# Side-chain changes in a nanobody against a Jiella flava Hpt domain

The target is an Hpt domain-containing protein from Jiella flava, with the sequence: MTAQPSKTDLIDAKLRTLTEKFRTSTLGDIERLHEIVRDTDSEVGPRRDGMRRIAHSLAGRAGTFGFPKITAAAAELEDAIVAGQEDLEGLLQRLTAAVESELTTETVTTGG

The starting binder is a nanobody (VHH), with the sequence: EVQLVESGGGLVQAGGSLRLSCVASGITLSNNVRAWYRQPPGNERDWVATIFRRITLYADSVKGRFTVSRDNAKNTLYLQMNSLEPEDTATYYCWDNRNEIWGQGTLVTVSS

The two are predicted to dock like this:
Amino acid sequence: MTAQPSKTDLIDAKLRTLTEKFRTSTLGDIERLHEIVRDTDSEVGPRRDGMRRIAHSLAGRAGTFGFPKITAAAAELEDAIVAGQEDLEGLLQRLTAAVESELTTETVTTGG
Amino acid sequence: EVQLVESGGGLVQAGGSLRLSCVASGITLSNNVRAWYRQPPGNERDWVATIFRRITLYADSVKGRFTVSRDNAKNTLYLQMNSLEPEDTATYYCWDNRNEIWGQGTLVTVSS
Repeated sequence: MTAQPSKTDLIDAKLRTLTEKFRTSTLGDIERLHEIVRDTDSEVGPRRDGMRRIAHSLAGRAGTFGFPKITAAAAELEDAIVAGQEDLEGLLQRLTAAVESELTTETVTTGG
Repeated sequence: EVQLVESGGGLVQAGGSLRLSCVASGITLSNNVRAWYRQPPGNERDWVATIFRRITLYADSVKGRFTVSRDNAKNTLYLQMNSLEPEDTATYYCWDNRNEIWGQGTLVTVSS
């Protein structure tokens, strides 16, 4: 019989699992955004709306998981799309850099 | 048309090492999110590692022991597995996020 984990241990394990799912889905979102920006064959309207939805969802989730650089960059991209800005590649590069910075160095952890 | 083929699985003693390969065909690997998953006997498929551009992510259970890498010229994703434990016994799957496709899997058995 193994020792039964405490309530705090179970909560910590769930947070790690959810954070790992967030990190993985974020890379998929960035992959999809880069695909949309490079796609010259599809209609502009649906492409921009697809990018807006991804940026909106990512900003919300990144804020929830405590990734402020990702949150800010995703929100900036969403705002630019809503404002009608046509050249989004620079903002996408900034978002990608924020993801590289925050997902490869440090994650939200429980206090000691 | 798009295929992922894993190889390199086998029987290894605890403490040993294996290197898995996943060869992709029908797609170009640059900028695609790639991942390794594993399915222990009688259990659900668990995330192991993800690579996108310079970003690598690992499940806590494999951090420091496993290394994901890729060779874009060979369209190949690798998983270097060191310090193997019996708990690493599973069928290992390669995943391509863009196409939402799995490989056939390669069995790794770690004996004590």

The site spans two helical stretches of the target, Arg16 to Arg38 and Thr96 to Leu103, and a loop from Thr104 to Thr109. Nonpolar Leu27, Ile30, Val99 and Leu103 lie among charged residues, including Glu31, Glu35 and Glu100. All structures and outcomes described here are computed, and none is measured.

Each step alters the baseline, the best design so far, which is initially the starting binder. Residues are numbered sequentially along each chain, without an antibody numbering scheme.

## Step 1: Arg53→Gly

Binder Arg53, in CDR2, lies near the like charge of target Arg38. According to the structural model, Arg53→Gly decreases binding, and the change is dropped. The variant has no reliable pose. Relieving repulsion should help, so the contacts do not explain this result; glycine may make the loop too flexible.

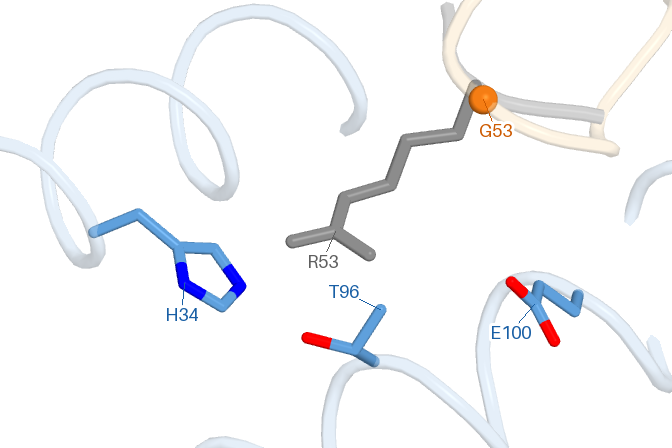
Arg53→Gly near target His34, Thr96 and Glu100, with the old side chain gray, the new one orange and target residues blue. These views use one predicted model apiece and draw its polar contacts as dashes; the discussion ignores those that don't recur across predictions.

## Step 2: Phe52→Ile and Asn97→Phe

Binder Phe52, in CDR2, rests against target Leu27, Ile30 and Glu31, while Asn97, in CDR3, hydrogen-bonds to that glutamate. All told, this variant is predicted to bind far more weakly, and it is discarded. No convincing pose emerges. Losing either the broad aromatic surface or the hydrogen-bonding amide could be responsible.

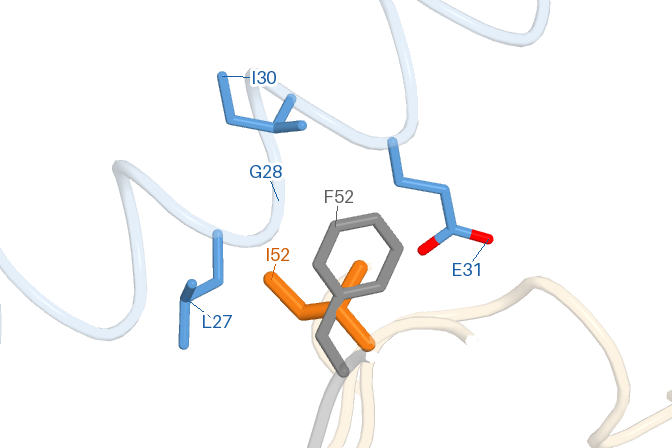
Phe52→Ile beside target Leu27, Gly28, Ile30 and Glu31.

## Step 3: Arg98→Ile

Binder Arg98, in CDR3, packs against and forms a salt bridge with target Glu35, and makes a backbone hydrogen bond to target Glu31. For the binder carrying Arg98→Ile, predicted association is disfavored relative to the baseline, so arginine stays. The model cannot place the variant with confidence. Isoleucine cannot pair with a carboxylate, which suggests that this acidic patch favors a positive partner.

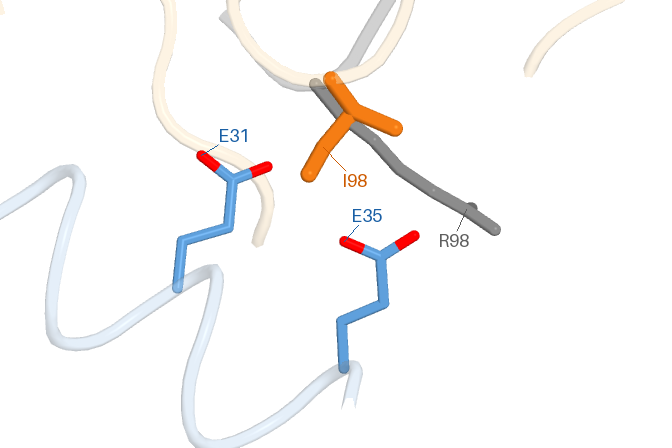
Arg98→Ile beside target Glu31 and Glu35.

## Step 4: Asn32→Lys and Ile55→Lys

Binder Asn32, in CDR1, only grazes target Glu31, whereas Ile55, in CDR2, nestles against target Leu27, Val99, Glu100 and Thr104. The double-lysine variant's computed binding is much weaker than that of the baseline, and it is set aside. Its pose is uncertain. Burying a charge against leucine and valine is a plausible cost, although Lys32 may contribute.

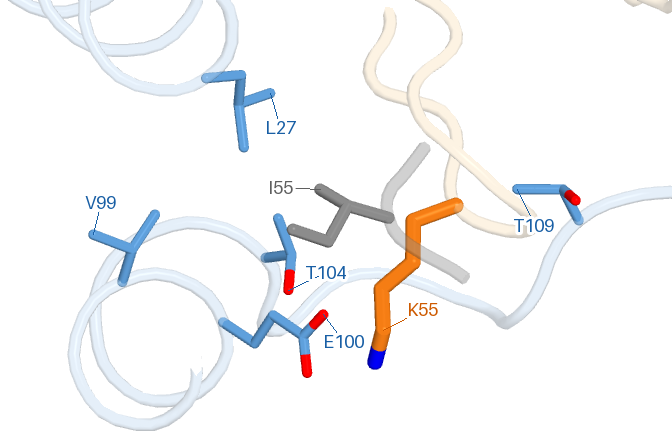
Ile55→Lys among target Leu27, Val99, Glu100, Thr104 and Thr109.

## Step 5: Phe52→Val and Arg53→Ser

Binder Phe52 covers target Leu27, Ile30 and Glu31, and its neighbor Arg53 sits near target Arg38. After Phe52→Val and Arg53→Ser, modelled binding deteriorates sharply, and neither is kept. No dependable pose is found. Shortening two adjacent side chains probably removes too much of the surface that CDR2 offers the helix.

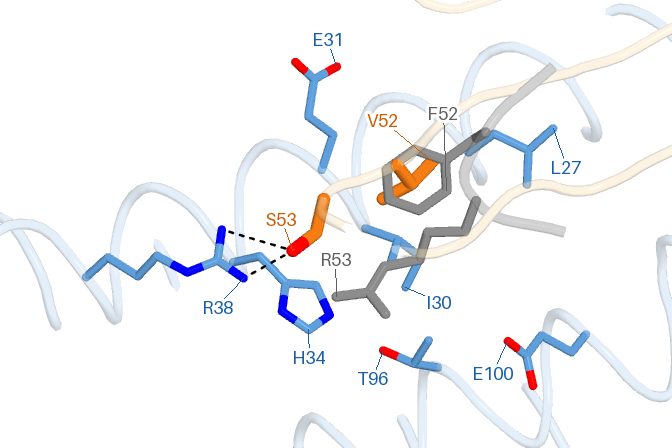
Phe52→Val and Arg53→Ser near target Leu27, Ile30, Glu31, His34 and Arg38.

## Step 6: Leu57→Ile

Binder Leu57, in CDR2, contacts target Arg23, Leu27 and Leu103. According to the structural model, Leu57→Ile increases binding, and the variant becomes the baseline.

Ile57 retains target Arg23 and Leu27 and picks up Thr24, while Leu103 drops from its contacts. Elsewhere, binder Phe52 trades target Leu27 for His34, binder Ile55 leaves target Thr104, and framework Asp60 loses its salt bridge to target Arg16. Isoleucine branches nearer the backbone than leucine does, and may fit this helical surface well enough to offset those losses.

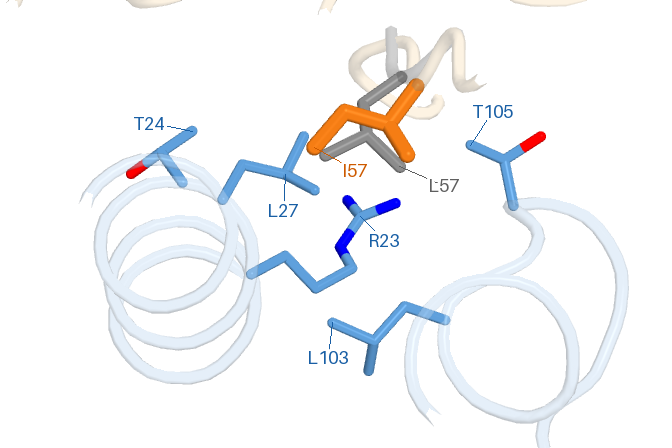
Leu57→Ile among target Arg23, Thr24, Leu27, Leu103 and Thr105.

## Step 7: Asn32→His and Phe52→Tyr

Binder Asn32 brushes target Glu31, and Phe52 now lies against target Ile30, Glu31 and His34. All told, the Asn32→His and Phe52→Tyr variant is expected to bind more strongly, and both changes are carried forward.

His32 remains marginal, while Tyr52 contacts target Ile30 and Glu31 but not His34 in this model. Tyrosine preserves the ring and adds a hydroxyl that could suit polar surroundings. No new contact explains the gain, however, and neither change can be credited alone.

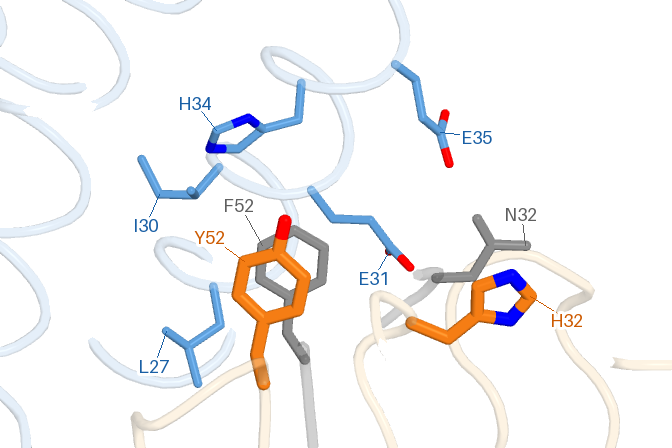
Phe52→Tyr and Asn32→His near target Leu27, Ile30, Glu31, His34 and Glu35.

## Step 8: Val33→Arg and Thr56→His

Binder Val33, in CDR1, packs against target Leu27 and Glu31, with a backbone hydrogen bond to the latter. Binder Thr56, in CDR2, pairs backbone to backbone with target Thr105. With both replaced, predicted association is strongly disfavored, and the baseline stands. The variant lacks a trustworthy pose. Arginine may be too bulky for valine's place, or histidine may disturb the backbone pairing.

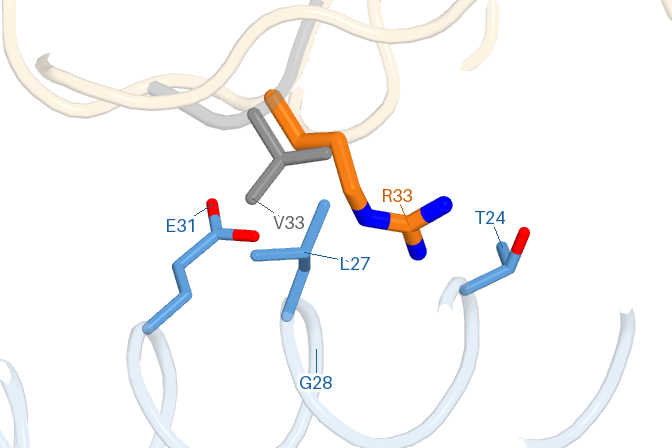
Val33→Arg beside target Thr24, Leu27, Gly28 and Glu31.

## Step 9: Tyr52→Ser and Ile55→Val

Binder Tyr52 leans on target Ile30 and Glu31, and Ile55 on target Leu27, Val99 and Glu100. This variant's computed binding is far weaker than that of the baseline, so it is not retained. Its placement is unresolved. Both changes shrink side chains at the nonpolar center, probably leaving it poorly filled.

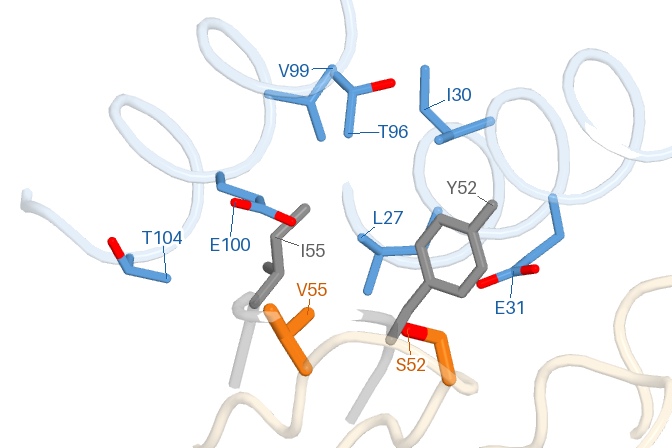
Tyr52→Ser and Ile55→Val near target Leu27, Ile30, Glu31, Val99 and Glu100.

## Step 10: Leu29→Val and Asn31→Arg

In CDR1, binder Leu29 has no persistent target contact, and Asn31 just reaches target Glu31. After these changes, predicted binding deteriorates, and the pair is dropped. Val29 also stays clear of the target, while Arg31 packs against target Arg38. The adjacent positive charges, with no compensating salt bridge, may be costly, or valine may reshape the loop.

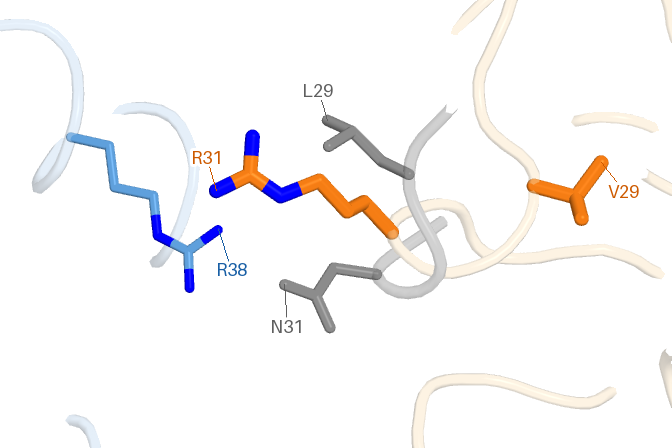
Asn31→Arg and Leu29→Val, with target Arg38.

## Step 11: Ser30→Gly and Ile57→Leu

Binder Ser30, in CDR1, makes no lasting target contact. In the current baseline, Ile57 touches target Arg23, Thr24, Leu27 and Leu103. According to the structural model, the two changes decrease binding, and the baseline holds.

Gly30 likewise has no steady contact. Leu57 gives up target Thr24, and binder Asp60 loses a backbone hydrogen bond to target Glu20. This mirrors step 6 and supports a preference for isoleucine, though glycine may share the cost.

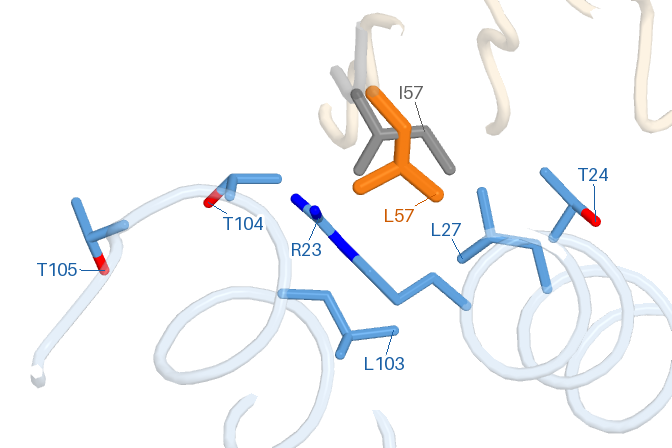
Ile57→Leu among target Arg23, Thr24, Leu27 and Leu103.

## Step 12: Thr50→Val and Ile55→Lys

Binder Thr50, in CDR2, contacts target Leu27, as does Ile55, which also meets target Val99 and Glu100. All told, this variant is predicted to bind much more weakly, and it is abandoned. No credible pose results. Lys55 recurs from step 4, suggesting that nearby target Glu100 does not compensate for a charge in this nonpolar patch, though the effect of Val50 cannot be separated.

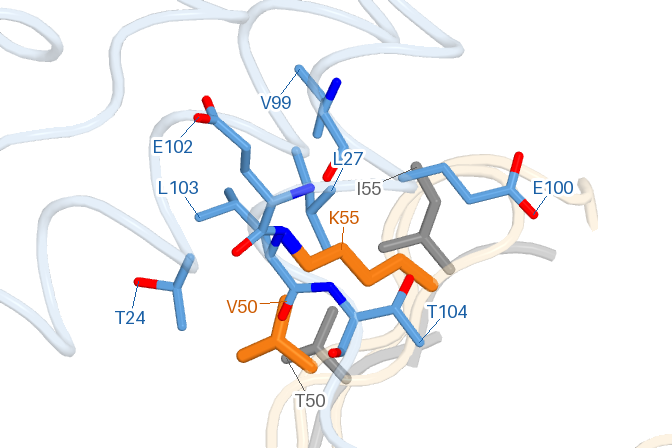
Ile55→Lys and Thr50→Val, superimposed on the earlier design's pose, near target Thr24, Leu27, Val99 and Glu100.

## Step 13: Ile55→Val and Ile57→Tyr

Both binder isoleucines touch target Leu27, with Ile55 extending to target Val99 and Glu100, and Ile57 to target Arg23, Thr24 and Leu103. For the binder carrying these changes, modelled association is heavily disfavored, and both isoleucines stay. The pose is indeterminate. Valine may leave a gap, while tyrosine may crowd its neighbors.

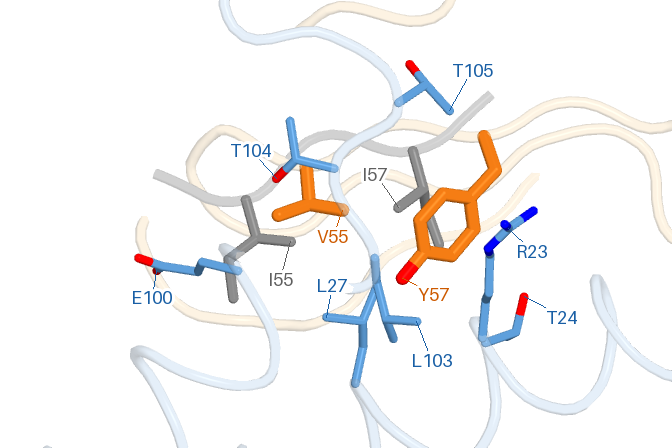
Ile57→Tyr and Ile55→Val near target Arg23, Thr24, Leu27, Glu100 and Leu103.

## Step 14: Asn31→Arg and Arg34→Met

Binder Asn31 skims target Glu31, and binder Arg34, also in CDR1, has no stable target contact. This variant's predicted binding is stronger than that of the baseline, and both changes are adopted.

Met34 stays off the interface. Arg31 again lies against target Arg38, but now also forms a salt bridge with target Glu35. Binder Arg98 gains packing and a salt bridge with target Glu31, and Tyr52 regains target His34. Hydrogen bonds from binder Asp60 to target Glu20 and from binder Asn97 to target Glu31 are lost. The added charge pairing may explain the gain, but step 10 shows that Arg31 does not guarantee it; Met34 may help indirectly by repositioning the loops.

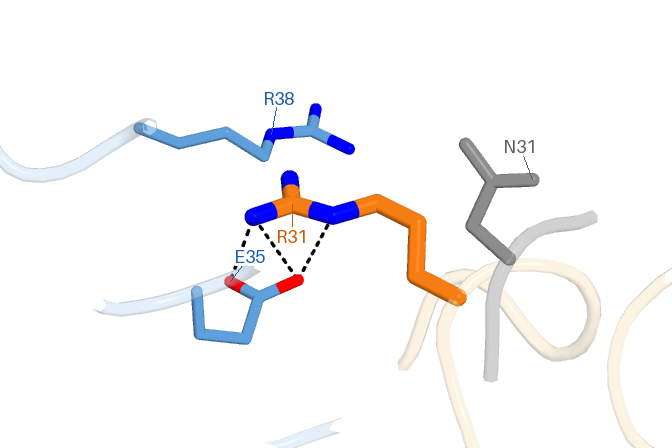
Asn31→Arg beside target Glu35 and Arg38.

## Step 15: Thr50→Ile and Ile57→Glu

Binder Thr50 abuts target Leu27, and Ile57 spans target Arg23, Thr24, Leu27 and Leu103. After Thr50→Ile and Ile57→Glu, computed binding deteriorates greatly, and neither is retained. The model settles on no clear pose. Glutamate could in principle pair with target Arg23, but probably pays heavily for lying against two leucines. The larger Ile50 may also fit poorly.

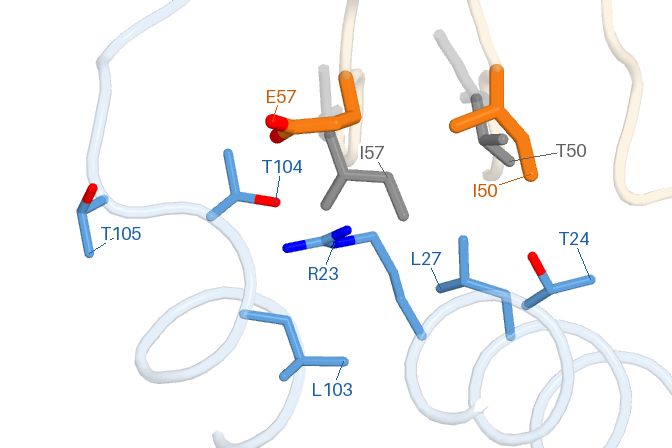
Ile57→Glu and Thr50→Ile near target Arg23, Thr24, Leu27 and Leu103.

## Step 16: Glu100→Lys

The binder's own Glu100, in CDR3, has no regular contact with the target. According to the structural model, Glu100→Lys leaves binding essentially unaffected, and the baseline is kept. Lys100 finds no steady partner either, so the charge reversal is probably too remote to matter.

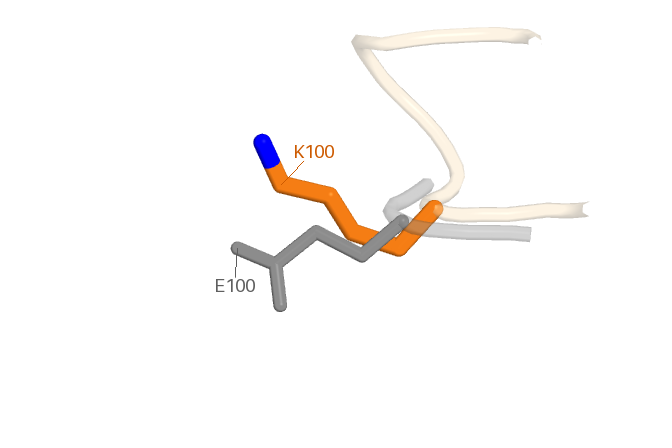
Binder Glu100→Lys, with no target residue near enough to be drawn.

## Step 17: Tyr52→Asp and Tyr58→His

Binder Tyr52 now covers target Leu27, Ile30, Glu31 and His34. Binder Tyr58, in CDR2, lies along target Thr105 and Thr107, with a backbone hydrogen bond to Thr105. All told, this variant is expected to bind far more weakly, and it is rejected. It has no well-defined pose. Aspartate removes the ring and brings negative charge toward target Glu31, a likely penalty, while histidine may cover the loop less well.

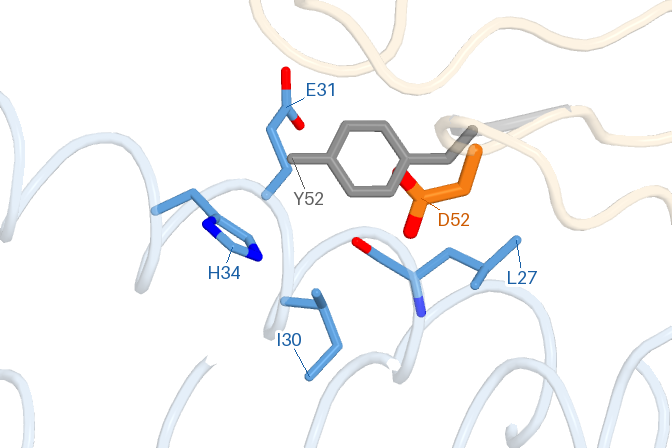
Tyr52→Asp, overlaid on the earlier design's pose, beside target Leu27, Ile30, Glu31 and His34.

## The final design

The best design overall comes from step 14 and carries Asn31→Arg, Asn32→His, Arg34→Met, Phe52→Tyr and Leu57→Ile. Its predicted binding is far stronger than that of the starting binder, although confidence in the modelled interface is only moderate.

Its sequence is: EVQLVESGGGLVQAGGSLRLSCVASGITLSRHVMAWYRQPPGNERDWVATIYRRITIYADSVKGRFTVSRDNAKNTLYLQMNSLEPEDTATYYCWDNRNEIWGQGTLVTVSS

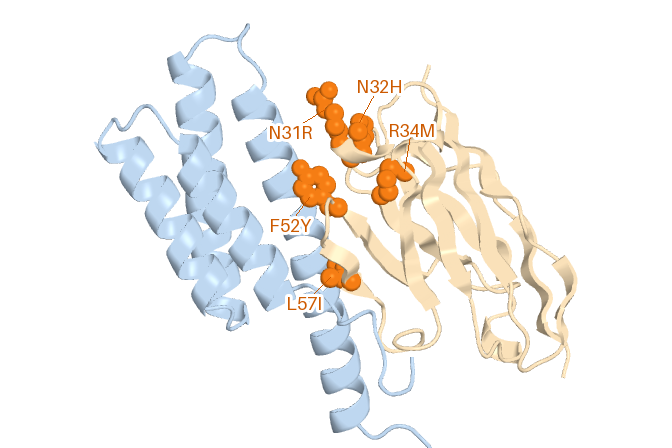
The final complex, with the target pale blue, the binder pale orange and side chains that differ from the start as orange spheres.

## What the target wants from a binder

The predictions favor close packing around target Leu27 by binder Val33, Thr50, Tyr52, Ile55 and Ile57. Position 52 appears to need an aromatic ring, and isoleucine is the favored residue at 55 and 57. Of these positions, only 57 is changed in isolation, so the other preferences are less certain.

Around this center, the models favor arginines facing the target's glutamates: binder Arg98 with Glu31 and Glu35, Arg54 with Glu100, and Arg31 with Glu35 when Met34 accompanies it. Binder Arg53 is also worth keeping, and in the final model it hydrogen-bonds to target His34. Binder Thr56 and Tyr58 hold the target's loop through backbone hydrogen bonds at Thr105.

The predictions argue against charged side chains at binder positions 33, 52, 55 and 57, smaller ones at 52, 53 and 55, a bulky ring at 57, and removal of the positive charge at 98.